Our starting design was a 63-residue minibinder, three strands and a helix, set against a bacterial desulfoferrodoxin ferrous iron-binding domain-containing protein.

The target: MVEVIASCDTCEDTDLICCGEPMVLLEAKTADQGKEKHVPVVEKQDGGYLVKVGDVPHPMIEKHWITFIELRTKDAVYRKYLHPDQEPQAFFATEEEIVEVVSYCNIHGLWVA

The starting binder: PYAYIFPGERSRNPEPTRYPTDDAPIRRFEYPGPLSDAEADAGARELRRQLEARGFRVVIVPR

A model of the two together, with the target as the first chain:
Amino acid sequence: MVEVIASCDTCEDTDLICCGEPMVLLEAKTADQGKEKHVPVVEKQDGGYLVKVGDVPHPMIEKHWITFIELRTKDAVYRKYLHPDQEPQAFFATEEEIVEVVSYCNIHGLWVA
Amino acid sequence: PYAYIFPGERSRNPEPTRYPTDDAPIRRFEYPGPLSDAEADAGARELRRQLEARGFRVVIVPR
Repeated sequence: MVEVIASCDTCEDTDLICCGEPMVLLEAKTADQGKEKHVPVVEKQDGGYLVKVGDVPHPMIEKHWITFIELRTKDAVYRKYLHPDQEPQAFFATEEEIVEVVSYCNIHGLWVA
Repeated sequence: PYAYIFPGERSRNPEPTRYPTDDAPIRRFEYPGPLSDAEADAGARELRRQLEARGFRVVIVPR
């Protein structure tokens, strides 16, 4: 995956090529539509934030799991990779104000809150 | 402008990793299909070259 952070509308970041083919621009989903819950939920805790995926725990199995959770602040992106036998959550030790949180499912793609 | 390239789906790092950024829009791009680790690493170098030519500060994130 590539994350591009830029304010320039004329930047050619939309024509990235890997391996002879165009990269796929991801559109983040904001509302759960199926059995599995993907939209991340934030719990403020002492010293940071616990981000859970979702309001009901998403499956964490070898063929279907949340591969990472990401927290964005004004000055940073925090990314935690997860493994199939882990809980679908991550703790972020920061007091910075959250701009957004995302989860990525290897089957169902990118989700934002 | 920043760009961060994550060649794999897994990491050995047990803690969240912090990547500095500025207050700008973020766009996320996925590889066009499943890649081996070797293909993903080669693809990451190809993508870094493209982005650096456009003036991005580029980091390939280790697995």

The binder sat strand against strand. Its first and third strands flanked the target's N-terminal stretch, its second paired with target V77 and R79, and its helix lay over target L16 to C19. Every structure and outcome here was computed, and none was confirmed by experiment.

The first step was L51S, in the binder's helix, where leucine had rested against target L16. Taken alone, this replacement was predicted to bind far less tightly than the starting design. The model could no longer place the binder with confidence. Serine is small and polar, so it probably left a hydrophobic patch uncovered.

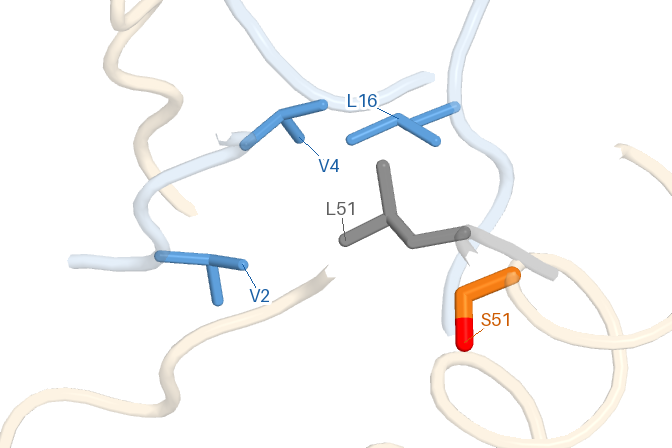
L51S near target V2, V4 and L16, with the old side chain gray, the new one orange and target residues blue. Throughout, dashed lines are the polar contacts of just the one model drawn; a bond that most other predictions lack is treated as absent in the text.

Back on the starting design came R18E and Y19K in the second strand, with G43P in the helix. R18 had touched target A76 and hydrogen-bonded to Y78, Y19 had paired with target V77, and G43 had grazed target C18 and C19. With these three, predicted binding weakened sharply. The pose shifted: E18 only brushed target V77, K19 bonded to the target's T73 backbone, and P43 met target C19. Disrupted strand pairing may have been responsible, though no single replacement can be blamed.

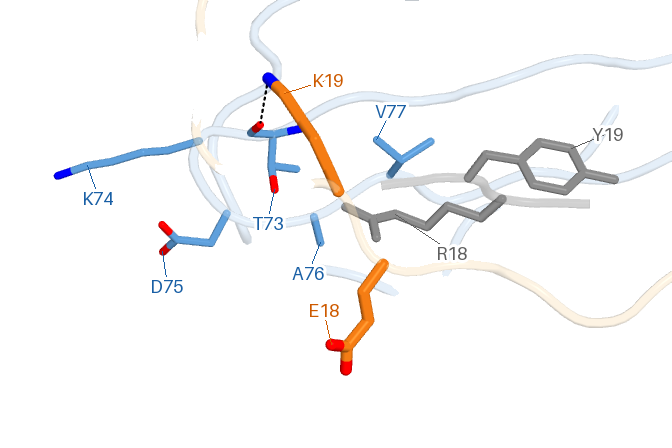
R18E and Y19K near target T73 to V77, with the old binder laid onto the new pose.

The next step combined A3D, Y19F and E46F. Binder A3 had lightly touched target E3, Y19 had paired with target V77, and E46 had bonded to the target's C19 backbone. Should these be made, the model said, recognition would deteriorate greatly. Again the pose moved. F19 paired with target D75 instead, while D3 and F46 found no lasting partner. An aspartate near the target's glutamate may have been unwelcome, but it was not tested separately.

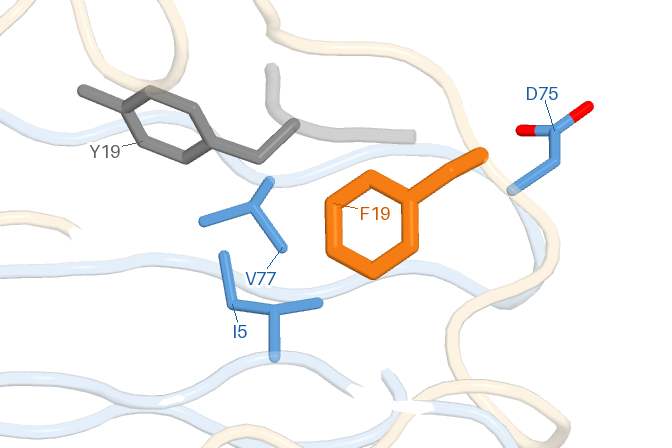
Y19F near target I5, D75 and V77, with the old binder laid onto the new pose.

Then came E30L, in the third strand. The glutamate had paired through its backbone with target V24, lain against L26 and hydrogen-bonded to Y104. Predicted affinity went up, and this became the best design so far. Leucine gave up the bond to target Y104 but kept the other contacts, and binder R18 gained a salt bridge to target D75. A nonpolar side chain probably suited target L26 better than a charge did.

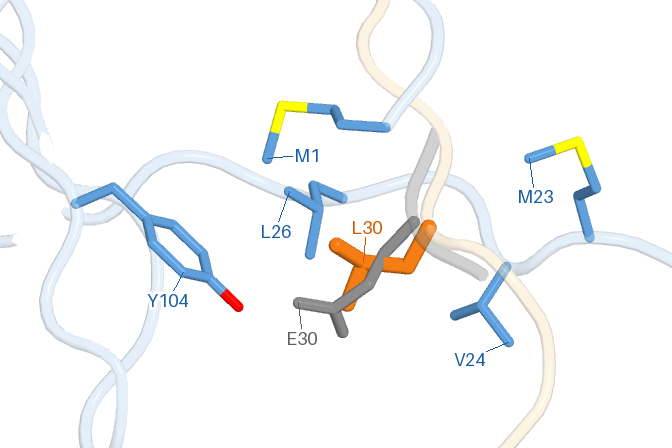
E30L among target M1, M23, V24, L26 and Y104.

Onto that design went A3I, P20I and A24V. Binder A3 and P20 had only skimmed the target, while A24, in a loop, had sat against target I5 to S7. The trio yielded a binder predicted to grip less firmly than the best design so far. I3 reached target A6, I20 stayed peripheral, and V24 moved along to target S7 to D9. The first strand also changed partners, leaving the cause unclear.

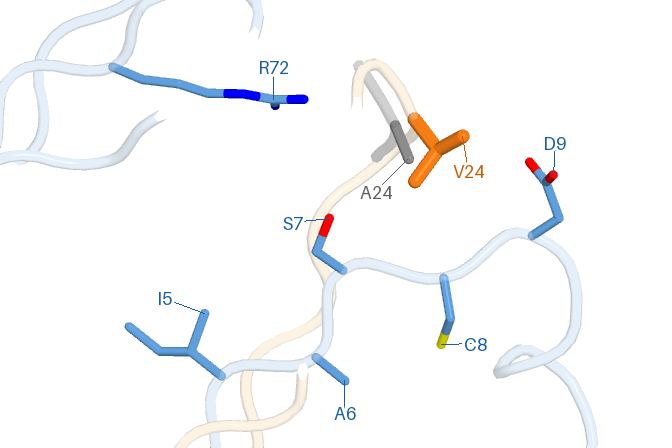
A24V beside target I5 to D9 and R72.

T21S removed a methyl group just past the second strand. The threonine had touched target I5 and A76 and formed hydrogen bonds with R72, D75 and A76. This variant, by prediction, may well bind far less tightly than the best design so far. Serine kept only a glancing contact with target D75. Threonine's branch may have helped hold this loop in place.

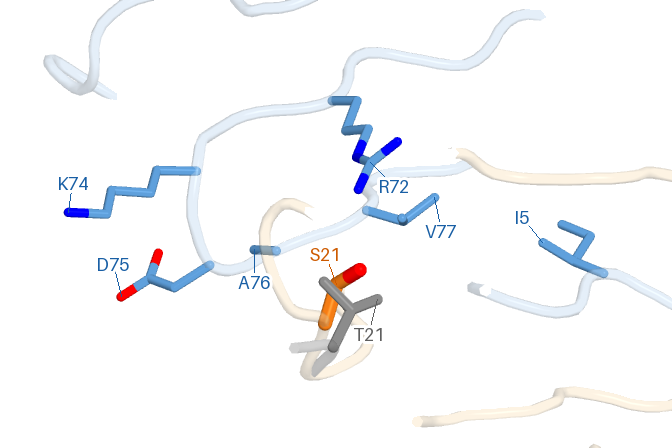
T21S near target I5, R72 and K74 to V77.

R12Y changed a binder loop residue that had no steady partner. With it, modelled binding weakened greatly. Tyrosine did reach target L82 and H83, but binder F6 lost target R79 and Y81, and binder R10 lost its salt bridge to target E62. The new contact apparently came at the price of rearranging the loop.

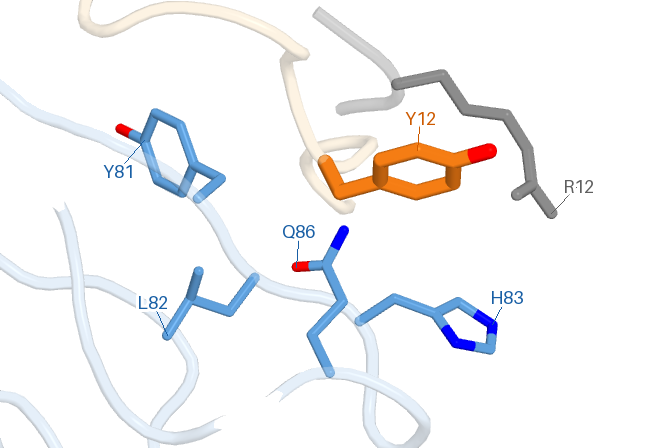
R12Y near target Y81, L82, H83 and Q86.

The following step brought D23P, F29Y and P32A. Binder D23 had touched target K74, and P32 target C18 and E21. F29, in the third strand, had paired with target V2 and nestled among V4, L16 and M23 to L25. Should all three be made, recognition was expected to improve, so they joined E30L in the best design so far.

P23 still touched target K74, and A32 just reached target M1. Y29 kept most of the hydrophobic pocket but now paired with target V4, and the first strand likewise slid two residues along the target. That slide had also appeared in losing variants, so it cannot explain the gain alone, and the credit belongs to the group.

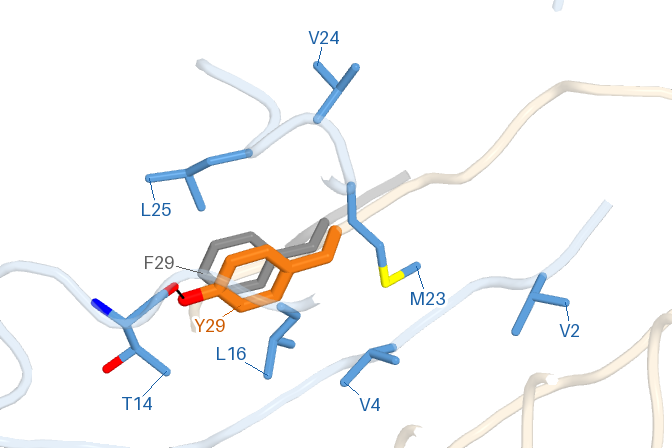
F29Y among target V2, V4, T14, L16 and M23 to L25.

From this new base, A32Y enlarged the loop alanine that had brushed target M1. Predicted affinity went down. Tyrosine pressed against that methionine, but binder L35 lost it, and binder R28 lost its salt bridge to target E100. The ring may have crowded its neighbours.

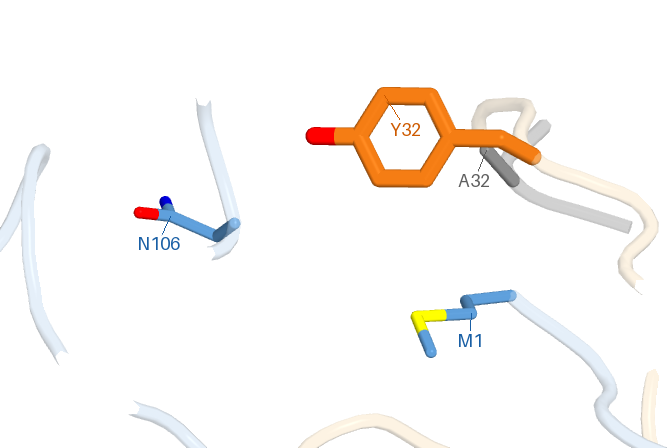
A32Y near target M1 and N106.

Next were F6H, R27K and Y29N. Binder F6 had lain against target E3, I5, R79 and Y81, R27 against target C11 and L25, and Y29 in the pocket by target V4. Together they yielded a binder predicted to grip far less firmly. Their strand pairing survived, and H6 hydrogen-bonded to target Y81, but K27 lost its side-chain contacts and N29 no longer packed against target V4. Smaller or more polar side chains probably covered these surfaces less well.

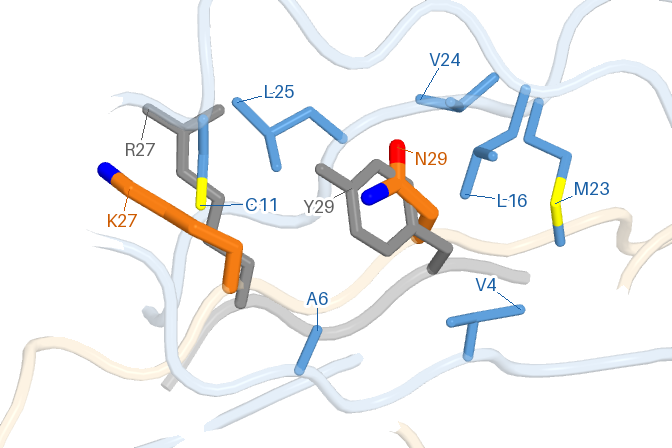
R27K and Y29N near target V4, A6, C11, L16 and M23 to L25.

P14D altered a loop proline whose backbone had bonded to target K80. Taken alone, it was predicted to bind far less tightly than the best design so far. Aspartate formed a salt bridge with that lysine, yet binder F6 lost target Y81 and binder G8 lost target M1. Proline's rigidity was perhaps worth more than an added charge pair.

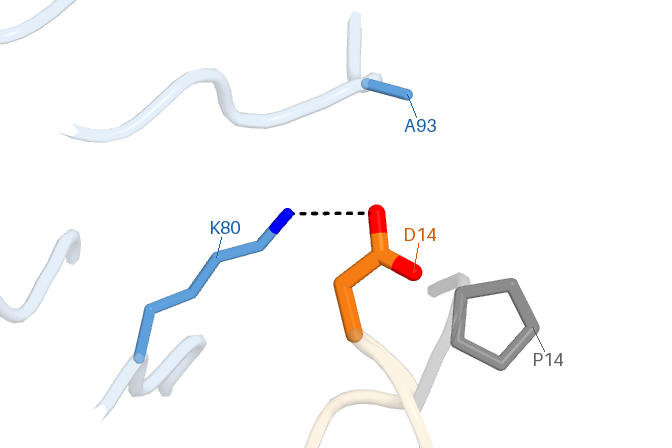
P14D near target K80 and A93, with the old binder laid onto the new pose.

P1V changed the binder's N-terminal residue, which had scarcely met target S7. With valine there, computed binding weakened. It made only faint contact with target S7 and C8, and the contacts do not explain the loss.

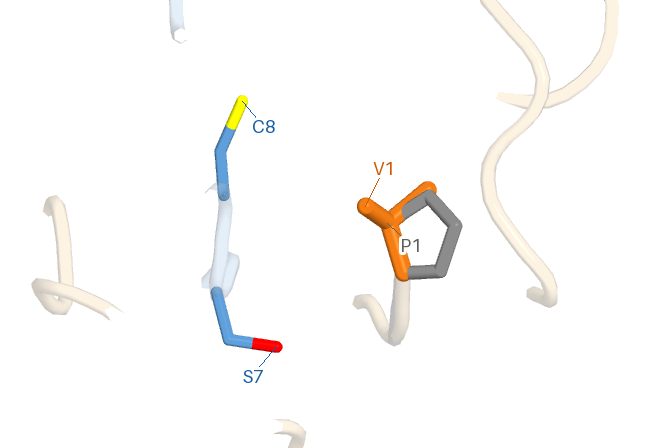
P1V beside target S7 and C8.

L30F returned to the third strand, where leucine had touched target M1 and L26 and paired with V24. Should it be made, the model expected recognition to deteriorate severely. Phenylalanine turned up among target V4, L16, M23 and L25, the pocket binder Y29 had occupied. This suggests the strand slipped to accommodate a ring too bulky for the leucine's place.

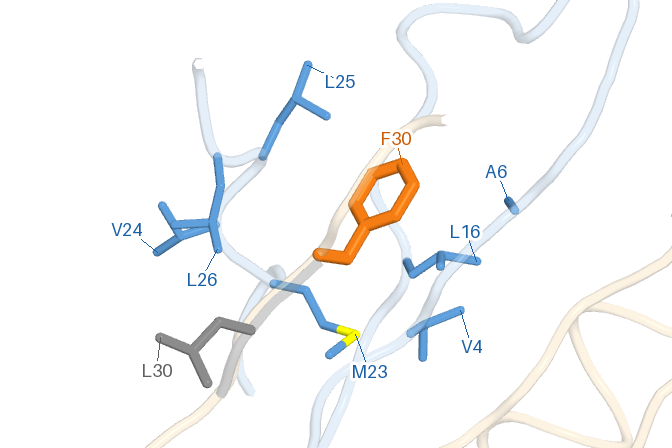
L30F near target V4, A6, L16 and M23 to L26.

Another step joined D22V, A24L and Y29E. The backbones of binder D22 and A24 had bonded to target R72, A24 had also touched target S7 to D9, and Y29 had filled its pocket. Predicted affinity fell. Both bonds to target R72 disappeared, and E29 hydrogen-bonded to target T14 but stopped packing against V4. Either the loosened loop or a charge in a hydrophobic pocket could have been responsible.

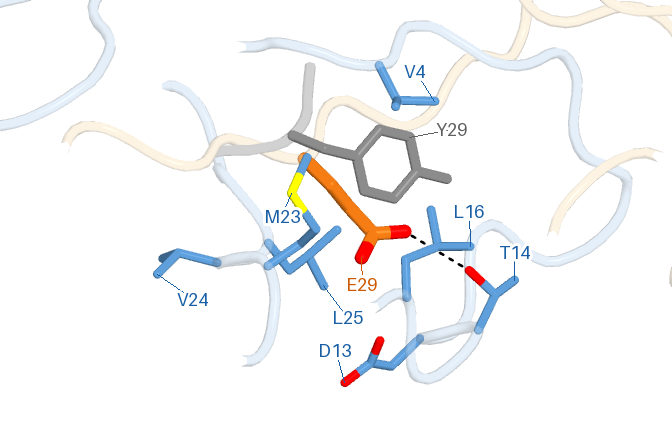
Y29E among target V4, D13, T14, L16 and M23 to L25.

Then came P1A, T21S and R28A. Binder P1 had grazed target S7, and T21 had held target D75 and A76. R28, in the third strand, had stretched across target I5, L26, V102 and L110 to form salt bridges with E70 and E100. The result was a binder modelled to grip less firmly. A1 stayed marginal and A28 retained only target L26. S21 kept its pairing with target D75 this time, so serine's effect seems to depend on context. The lost salt bridges plausibly contributed.

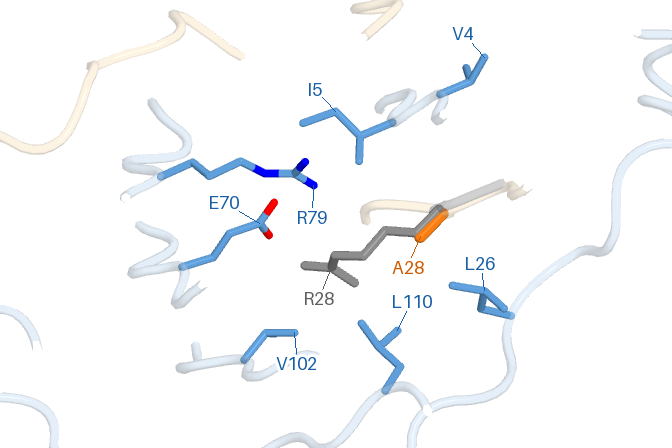
R28A near target V4, I5, L26, E70, R79, V102 and L110.

L35A shortened a loop leucine that had touched target M1 and C19. By prediction, this variant may well bind about as tightly as the best design so far, which stayed in place. Alanine barely reached target M1, and binder G33 lost its backbone bond there, suggesting that these edge contacts carried little weight.

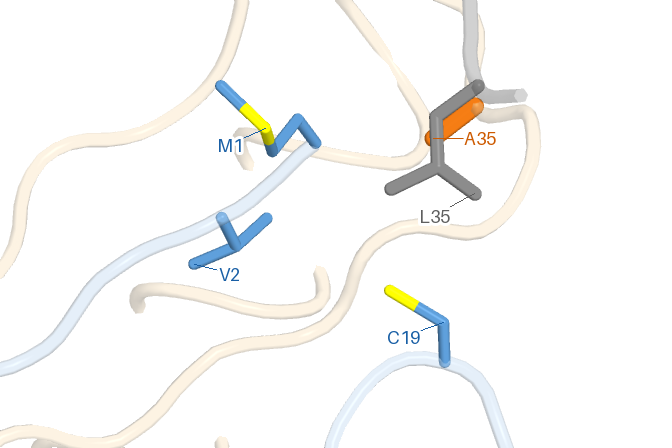
L35A near target M1, V2 and C19.

E46K reversed a charge on the helix, where glutamate had bonded to the target's C19 backbone. With lysine, predicted binding weakened. It found no stable partner, probably because it cannot accept a hydrogen bond as glutamate can. That bond may not be the whole story, since it had also vanished when E30L improved the prediction.

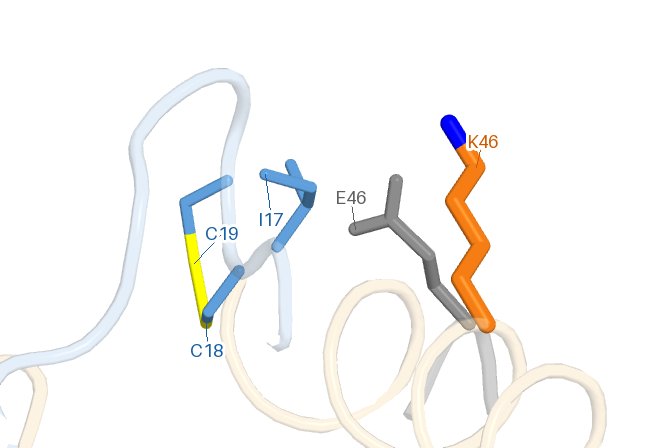
E46K near target I17, C18 and C19.

R10Y replaced a loop arginine that had lain against target Y81 and bonded through its backbone to H83. Should it be made, recognition was predicted to deteriorate. Tyrosine only skimmed both residues, perhaps because a stiff ring could not follow the arginine's flexible path.

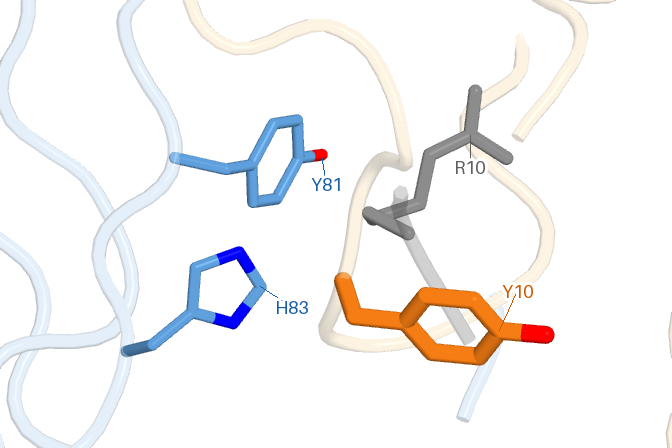
R10Y beside target Y81 and H83.

P16E, R28I and Q50L were tried together. Binder P16 had rested on target K80 and F92, R28 had bridged to target E70 and E100, and Q50, in the helix, had bonded to the target's I17 backbone. Predicted affinity dropped steeply. No reliable pose emerged, so there were no new contacts to read. Disturbing three separate footholds at once was probably too much.

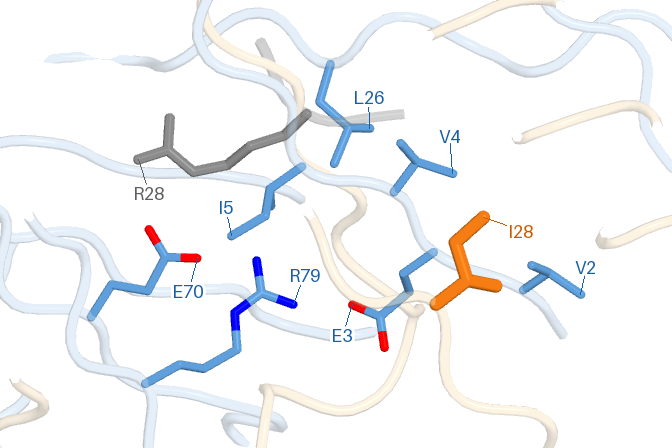
R28I near target V2 to I5, L26, E70 and R79, with the variant laid onto the earlier design's pose.

The best design overall carried D23P, F29Y, E30L and P32A. It had a confidently modelled interface and was predicted to bind far better than the start.

Its sequence: PYAYIFPGERSRNPEPTRYPTDPAPIRRYLYAGPLSDAEADAGARELRRQLEARGFRVVIVPR

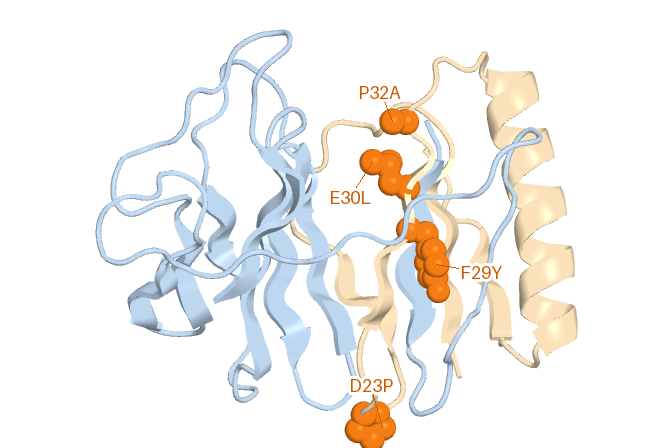
The final complex, with the target pale blue, the binder pale orange and the side chains that differ from the start as orange spheres.

So what does this target want? The predictions favor a binder whose strands pair along target M1 to C8, V24 to L26 and D75 to R79, with well-fitted hydrophobic side chains alongside. The clearest cases are leucine at binder position 30, against target L26, and leucine at 51, against target L16. Aromatic residues at binder 6 and 29 and arginines at 18, 27 and 28 also look worth keeping, although they were only changed in groups.

Around that core, the predictions favor keeping binder P1, R10, R12, P14, T21 and E46, while position 35 can be small. They argue against aromatic rings at binder 10, 12, 30 and 32, serine at 21 or 51, and a positive charge at 46. They also argue against chasing a new contact that unsettles the ones already there.